Nanobody recognition of an ACT domain-containing protein

The target was an ACT domain-containing protein from Rubricoccaceae: MRSVAASFDDGPAPDVTRFVVTAYGRDTPGVLAAVSTELADMGVNILDVSQKVLQGYFTIVLFADLPAGTVEFGTVRQRLQARGEALGARVLAQHEELFQAMHRP

The starting nanobody, numbered sequentially along its chain, was: QVQLVESGGGSVQAGGSLRLSCAASGSDFRILQSGWYRQAPGKQRELVAAINSKGHTKYADFVKGRFTISRDNAKNTVYLQMNSLKPEDTAVYYCKALVVLLDNGGDVEYYWGQGTQVTVSS

Backbone model:
Amino acid sequence: MRSVAASFDDGPAPDVTRFVVTAYGRDTPGVLAAVSTELADMGVNILDVSQKVLQGYFTIVLFADLPAGTVEFGTVRQRLQARGEALGARVLAQHEELFQAMHRP
Amino acid sequence: QVQLVESGGGSVQAGGSLRLSCAASGSDFRILQSGWYRQAPGKQRELVAAINSKGHTKYADFVKGRFTISRDNAKNTVYLQMNSLKPEDTAVYYCKALVVLLDNGGDVEYYWGQGTQVTVSS
Repeated sequence: MRSVAASFDDGPAPDVTRFVVTAYGRDTPGVLAAVSTELADMGVNILDVSQKVLQGYFTIVLFADLPAGTVEFGTVRQRLQARGEALGARVLAQHEELFQAMHRP
Repeated sequence: QVQLVESGGGSVQAGGSLRLSCAASGSDFRILQSGWYRQAPGKQRELVAAINSKGHTKYADFVKGRFTISRDNAKNTVYLQMNSLKPEDTAVYYCKALVVLLDNGGDVEYYWGQGTQVTVSS
């Protein structure tokens, strides 16, 4: 049975771009807030968020969708990358399908 | 911390309307997006509607144009206007919000309300 992110998942939505944001770096306060706020300001829907801090490093995995007609996905990637660089964090946005293909056993 | 309080639930006959409200209160926060969920007895909680910070909305398929989510940012309040109610809409309705806490660089957290009962009779 396929599990769907529970937070704000709306079921089948063929007119959206589903993507995953991954971020990592040394533990710096405010990275999740900055990434989440940037996404919200672009009209992205945040579906689920996970952050873990271990040994002074953080990882963030955030599932999201981009409604059609808001901004280009390339713009989302570029703005998130720039925001991460400003905070000393590496931030990547990848299509959900590509993310799943890269991380399946 | 942030607290979400739902109101506006109650009992109505099929075909009736209700307007749910979800007021957020607390110190120094920003709501990034909000949604309404519902849970009928014995069922899993399911999304009804969501609205993001730009006003883009999403609705579950079962809504079929009967419900409208909206927000008033000045009051930190999210609404669900429910029209043409059916007995199948009977459930506890919960507000959920994704919130940035603005102190010390900010945490990002989900908050849930306690729920409000909606009962639709034939």

All structures and binding effects described here came from prediction, not from measurement.

1. In the first round, Q33L in CDR1, S53E in CDR2 and G106W in CDR3 were together predicted to be severely damaging. Binder Q33 had touched target F8 and I46 and hydrogen-bonded to the I46 backbone, while S53 had bonded to the backbone of target A40. Leucine cannot form such bonds, and glutamate cannot donate one. The variant could not be placed reliably, so the cause was unresolved and the starting design remained the reference.

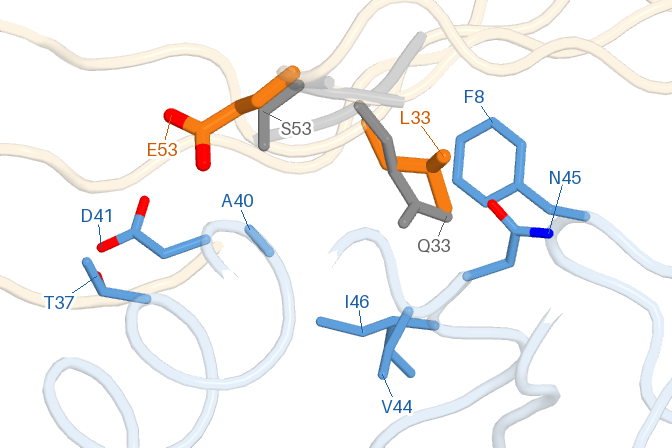
Q33L and S53E laid onto the earlier pose near target F8, A40 and I46, with old side chains gray, new ones orange and target residues blue. Dashes in these pictures mark polar contacts in a single prediction; the discussion ignores those that don't recur across predictions.

2. Predicted affinity rose with Y110N in CDR3. The tyrosine had rested against target F8, whereas asparagine hydrogen-bonded to the backbone of target A5, and binder K96 gained a bond to the backbone of A6. These polar links to the target's N-terminal segment apparently outweighed the aromatic contact. The variant became the reference.

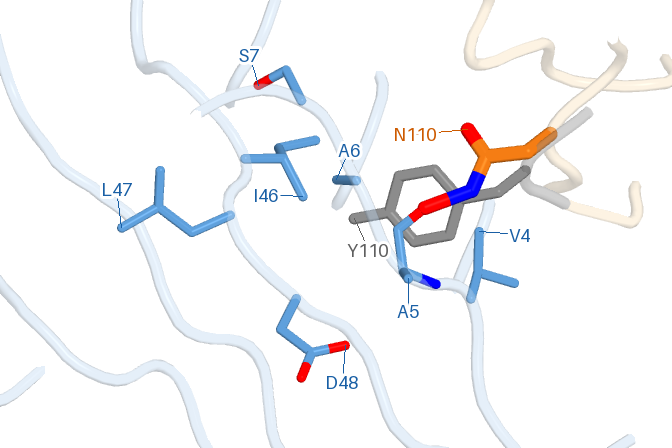
Y110N with target A5, A6 and S7.

3. H56Y and K58R in CDR2, combined with N110F, were predicted to be advantageous. The pose shifted, and binder position 56 moved from target P67 to T70. K58 had contacted target F8 and the D9 backbone, while arginine reached V4 and formed a salt bridge with D65. F110 only grazed target I46, L47 and D48, and the bonds to A5 and A6 disappeared. No single replacement could be credited, and all three entered the reference.

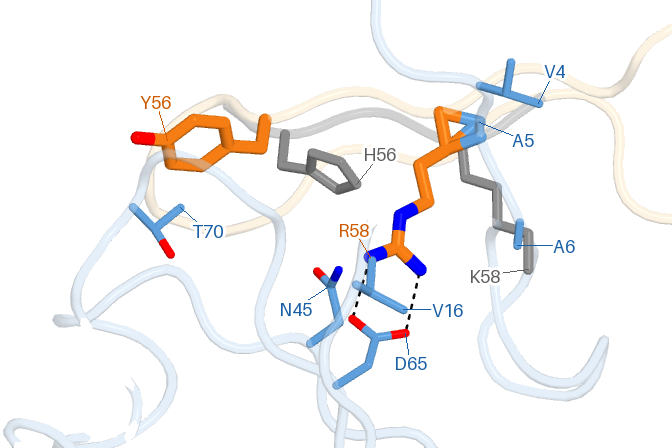
K58R and H56Y with target V4, D65 and T70.

4. The CDR2 replacements S53A, K54L and R58K left predicted affinity about the same. In a shifted pose, alanine touched target A40 without serine's hydrogen bond, and leucine added target M42 to lysine's contacts with D41 and G43. K58 made no lasting contact, so the bridge to target D65 was either dispensable or compensated for. The reference was kept.

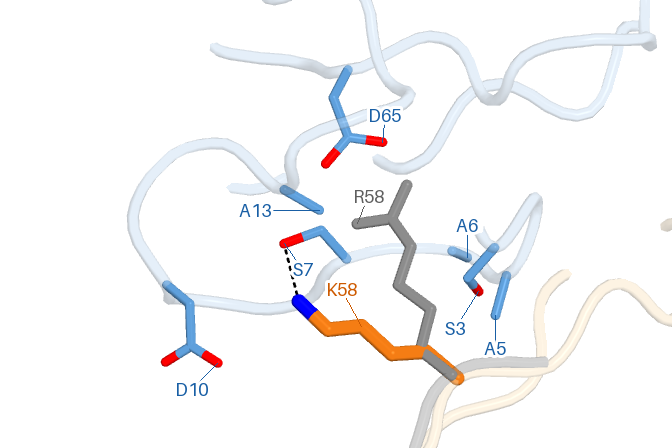
R58K with target A5, D10 and D65.

5. K54V alone was predicted to be harmless, though it brought no gain and was not adopted. Valine retained contact with target G43 but not D41. Binder A50 met target F8, and S53 lost its bond to A40. Lysine had formed no salt bridge with D41, which may explain why its charge was expendable.

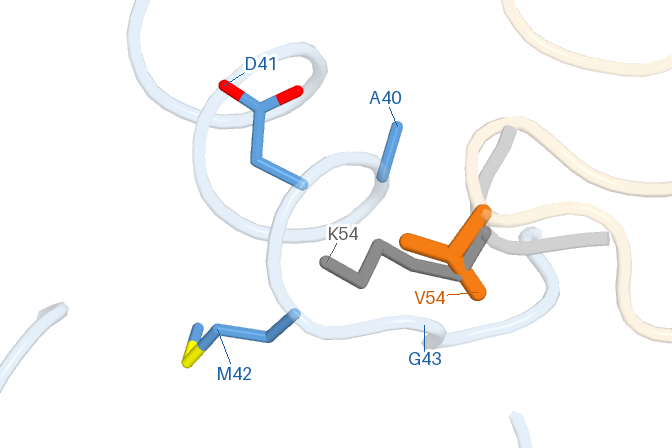
K54V with target D41 and G43.

6. With Q33N, predicted affinity fell. Asparagine preserved the hydrogen bond to the target I46 backbone but lost glutamine's packing against that residue. The pose shifted, and new contacts with target N45, D48 and P67 did not make up the difference. The amide alone seemed insufficient, with glutamine's extra methylene probably supplying useful reach and nonpolar surface.

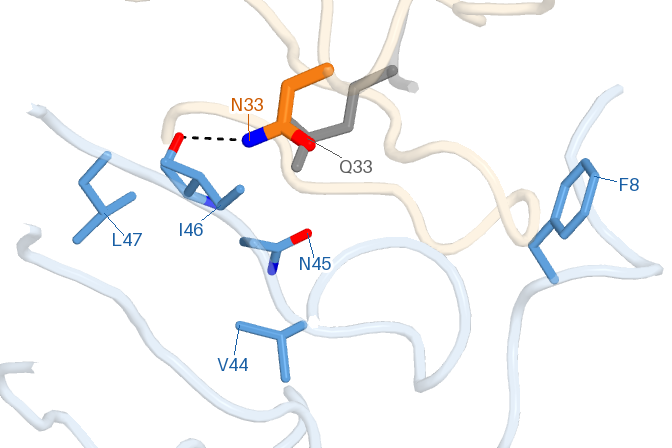
Q33N with target N45 and I46.

7. On its own, S53A was predicted to be tolerated, and the reference stayed unchanged. Removing the hydroxyl abolished the bond to the target A40 backbone, but the methyl group still lay against A40. That bond may have been worth little more than the bonds to water it displaced.

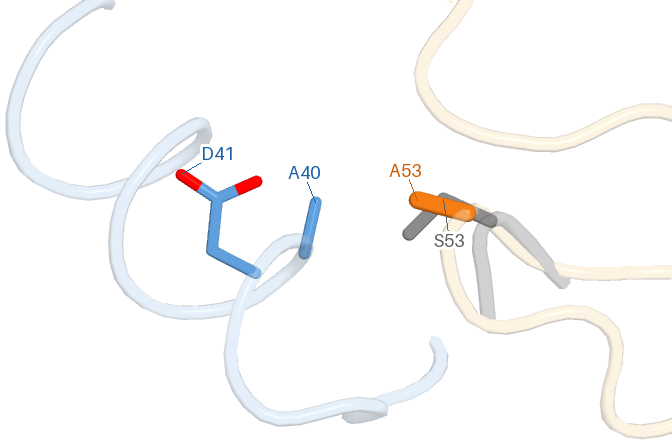
S53A with target A40 and D41.

8. L102F in CDR3 made no appreciable difference to predicted affinity and was not retained. Neither leucine nor phenylalanine engaged the target consistently, so the larger ring apparently had no surface to bury.

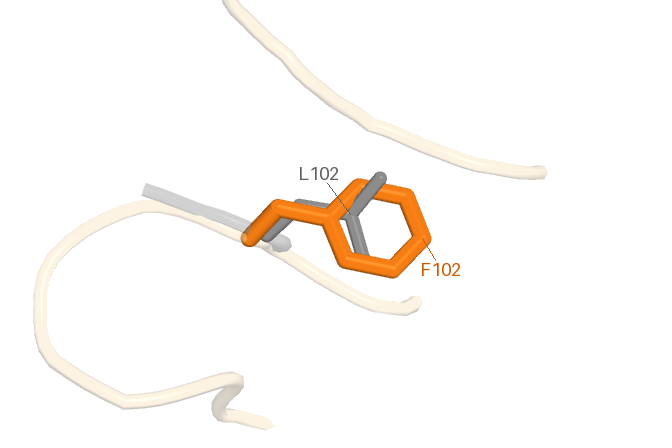
L102F, with no target residue near enough to be drawn.

9. Predicted affinity fell sharply when N52L was made in CDR2. Asparagine had hydrogen-bonded to the target G43 backbone and to N45, whereas leucine merely leaned on N45. The pose shifted, and a new bond from binder Q33 to N45 was no remedy. Because the two side chains are similar in size, the loss pointed to a need for the amide's polar chemistry.

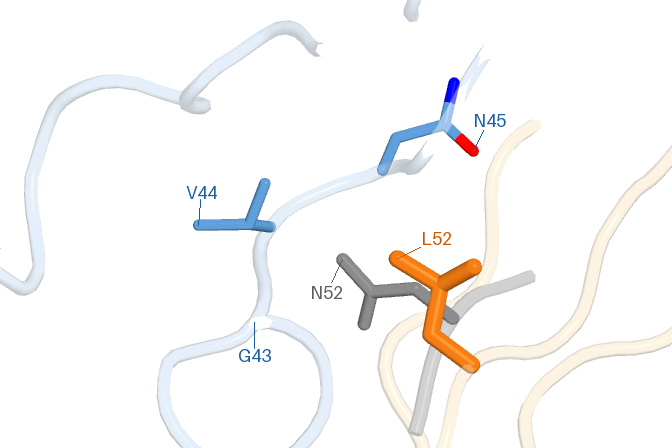
N52L with target G43, V44 and N45.

10. L32F in CDR1, with T57A and Y59A in CDR2, was predicted to be very harmful. Binder L32 had lain on the target helix at S36 and A40, while phenylalanine contacted L39, A40, I46 and L62. The pose shifted, and binder G105 and V108 lost their hold on target G30 and L32, respectively. Positions 57 and 59 made little contact before or after. The ring may have displaced CDR3, but the alanines could also have unsettled CDR2.

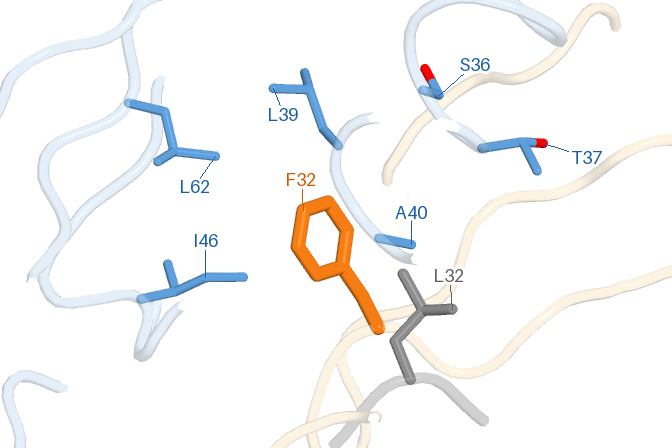
L32F with target S36, L39, A40, I46 and L62.

11. Combining Q33R, K54Y and Y59R lowered predicted affinity greatly. No dependable pose emerged, so the new contacts were unknown. Binder K54 had already accepted other residues and Y59 had only brushed the target. The loss of glutamine's fit against target I46 was therefore a plausible, unproven cause.

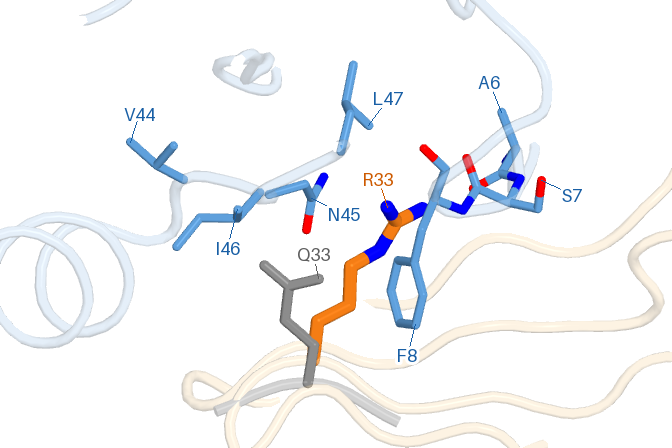
Q33R laid onto the earlier pose near target F8, N45 and I46.

12. Y59L, together with K96F and G106V in CDR3, was predicted to be strongly damaging. The variant's placement was uncertain, and the earlier contacts did not explain the loss: Y59 had skimmed target R2 and S3, G106 had skimmed A33, and K96 had no stable partner. These residues may have supported the nanobody's own shape, since glycine permits backbone angles that valine resists.

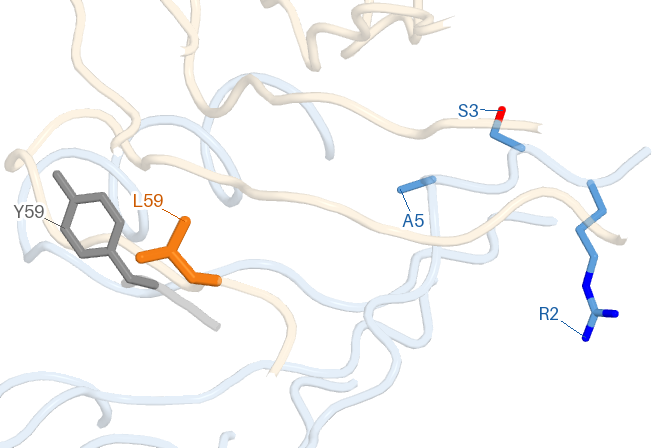
Y59L with target R2, S3 and A5.

13. For L32Q, Q33F and R58L, predicted affinity again dropped steeply. The modelling yielded no trustworthy complex. The replacements put a polar group where binder L32 had met the target helix, removed the amide that bonded to target I46, and removed the charge facing D65. Their separate costs could not be distinguished.

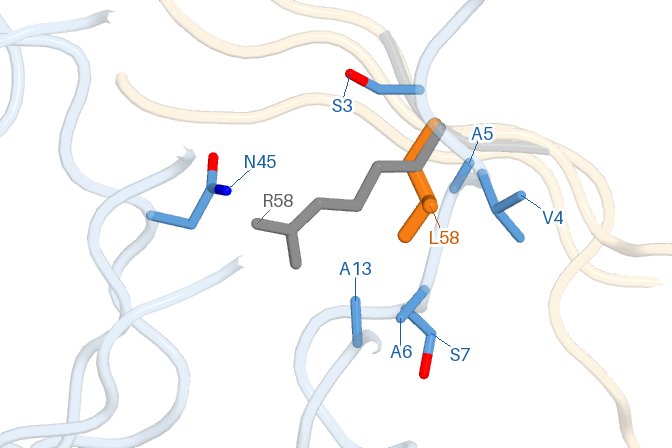
R58L laid onto the earlier pose near target V4, A5 and N45.

14. V108W in CDR3 was predicted to be harmful. Valine had fitted against target L32, A33 and S36. Tryptophan kept L32 but traded the others for V4, A6 and V49, and binder D107 gained a salt bridge with target R2. Binder S53 also lost its packing against A40. A compact side chain on the helix seemed preferable to a bulky one reaching beyond it.

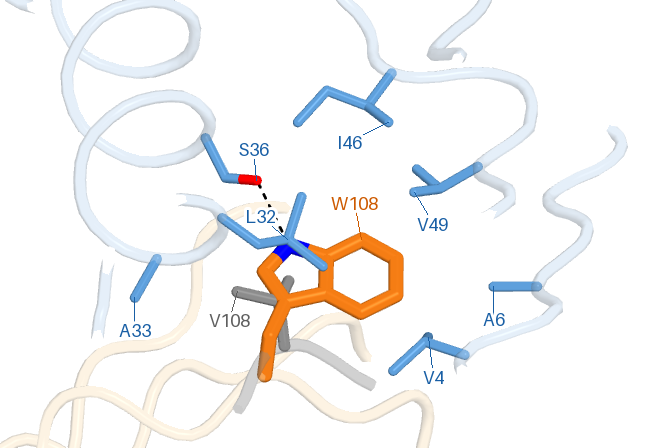
V108W with target V4, A6, L32, A33, S36 and V49.

15. A large fall in predicted affinity followed Q33F, Y59F and G105N. F33 touched target N45, forfeiting glutamine's packing and bond at I46. G105 in CDR3 had made a backbone-to-backbone hydrogen bond with target G30, which asparagine only grazed. F59 lost an already faint contact. Either missing backbone interaction could have mattered, and the round did not separate them.

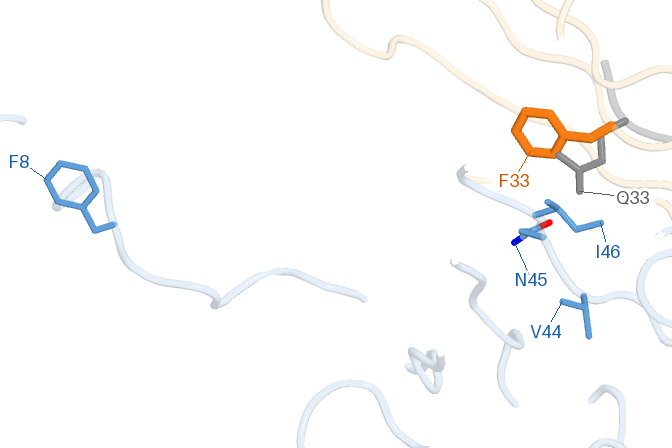
Q33F with target N45 and I46.

16. The CDR2 set N52H, S53M and Y59I was predicted to be highly damaging. Histidine touched target A40 and G43 and bonded to the V44 backbone, replacing asparagine's bonds to G43 and N45. Methionine touched A40 without a hydrogen bond, and I59 stayed clear of the target. Taken with round 9, this suggested that position 52 needed asparagine's particular geometry, although the other replacements may have contributed.

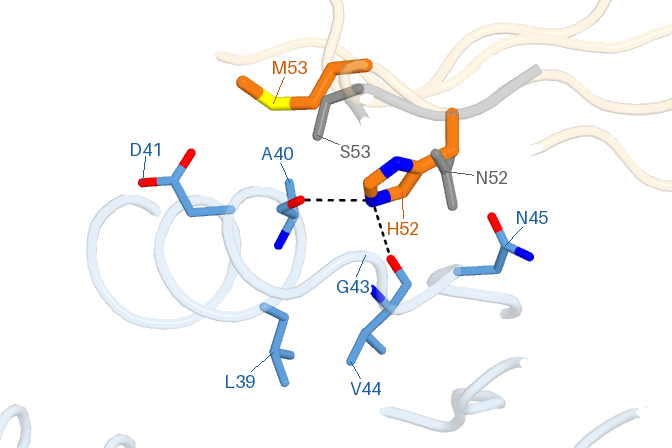
N52H and S53M with target A40, G43, V44 and N45.

17. L98A in CDR3 reduced predicted affinity markedly. Leucine had pressed against target I46, which alanine could not reach. The pose shifted, binder L32 left target S36, and binder V100 and G106 met target A33 in place of V108. The leucine probably both buried hydrophobic surface and held the neighbouring loops in position.

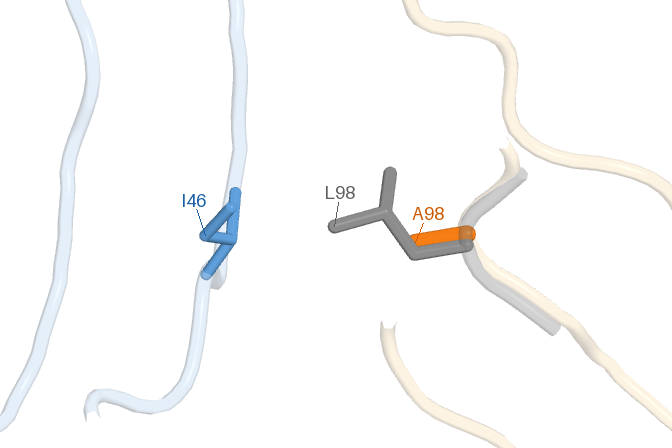
L98A with target I46.

18. S34P in CDR1, Y56W and G106S were collectively predicted to be very harmful. Tryptophan added target P67 to the T70 contact, serine lightly touched G30 and A33, and binder position 34 remained out of contact. The pose shifted and S53 lost its bond to target A40, a loss tolerated earlier. The contacts thus explained little, and introducing proline or removing glycine may have strained the binder backbone.

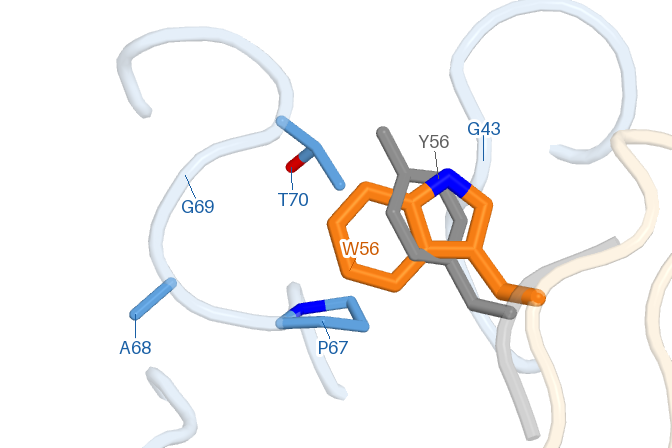
Y56W with target P67 and T70.

19. S53A and K54V, joined by E109D in CDR3, were predicted to be advantageous. A53 lay against target A40 without serine's bond, and V54 kept contact with D41 and G43. Position 109 had no stable target partner as either acid. In a shifted pose, binder L32 gained target T37, and Y56 moved from T70 to P67. S53A and K54V had each been neutral alone and E109D was never isolated, so the gain belonged to the combination, which became the reference.

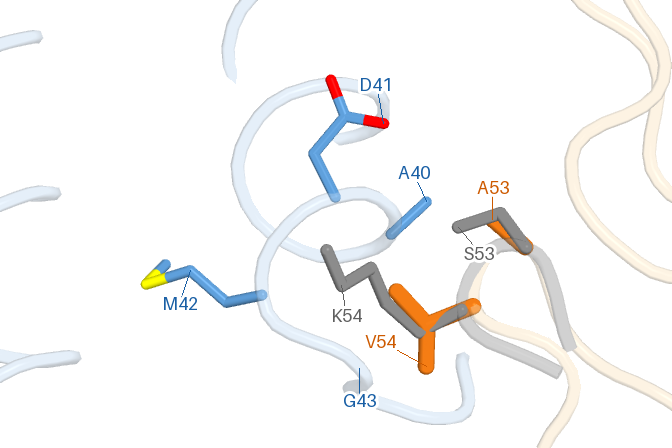
K54V and S53A with target A40, D41 and G43.

The round 19 design was the best overall. It differed from the start by S53A, K54V, H56Y, K58R, E109D and Y110F, and had a confidently modelled interface and much higher predicted affinity.

Its sequence was: QVQLVESGGGSVQAGGSLRLSCAASGSDFRILQSGWYRQAPGKQRELVAAINAVGYTRYADFVKGRFTISRDNAKNTVYLQMNSLKPEDTAVYYCKALVVLLDNGGDVDFYWGQGTQVTVSS

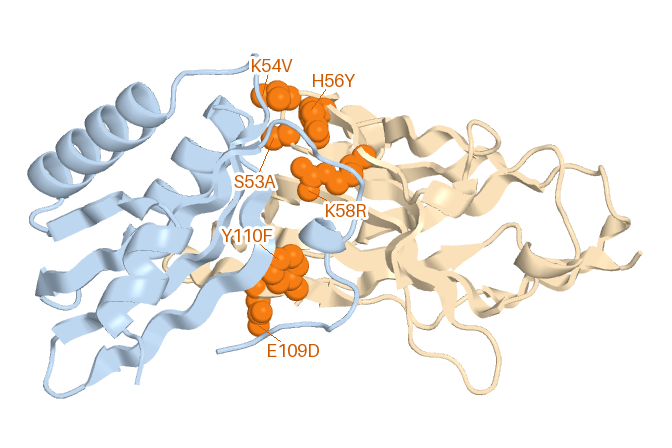
The final complex, with the target pale blue, the binder pale orange and side chains that differ from the start shown as orange spheres.

The predictions favored a binder that gripped the target strand at N45 and I46 together with the helix from L32 to D41. Single replacements gave the firmest evidence. Binder position 52 called for asparagine, bonding to target G43 and N45. Position 33 called for glutamine, long enough to lie against I46 while bonding to its backbone. Position 98 needed leucine's hydrophobic reach to I46, and position 108 favored a compact valine on the helix.

Other features of the best model were less directly tested: binder L32 on the helix, G105 bonded to target G30, salt bridges from R30 to target D41 and from R58 to D65, aromatic Y56 and F110 at the edges, and framework Y37 and L47 around target F8. Positions 53 and 54 accepted small nonpolar residues, and position 102 tolerated a ring without benefit.

The predictions argued against shortening binder residues 33 or 98, removing the amide at 52, or adding bulk at 108. Replacing binder L32, Y59, G105 or G106 also warranted caution, although these were altered only in combinations. Reaching more target residues was no assurance of higher predicted affinity when the central contacts were disturbed.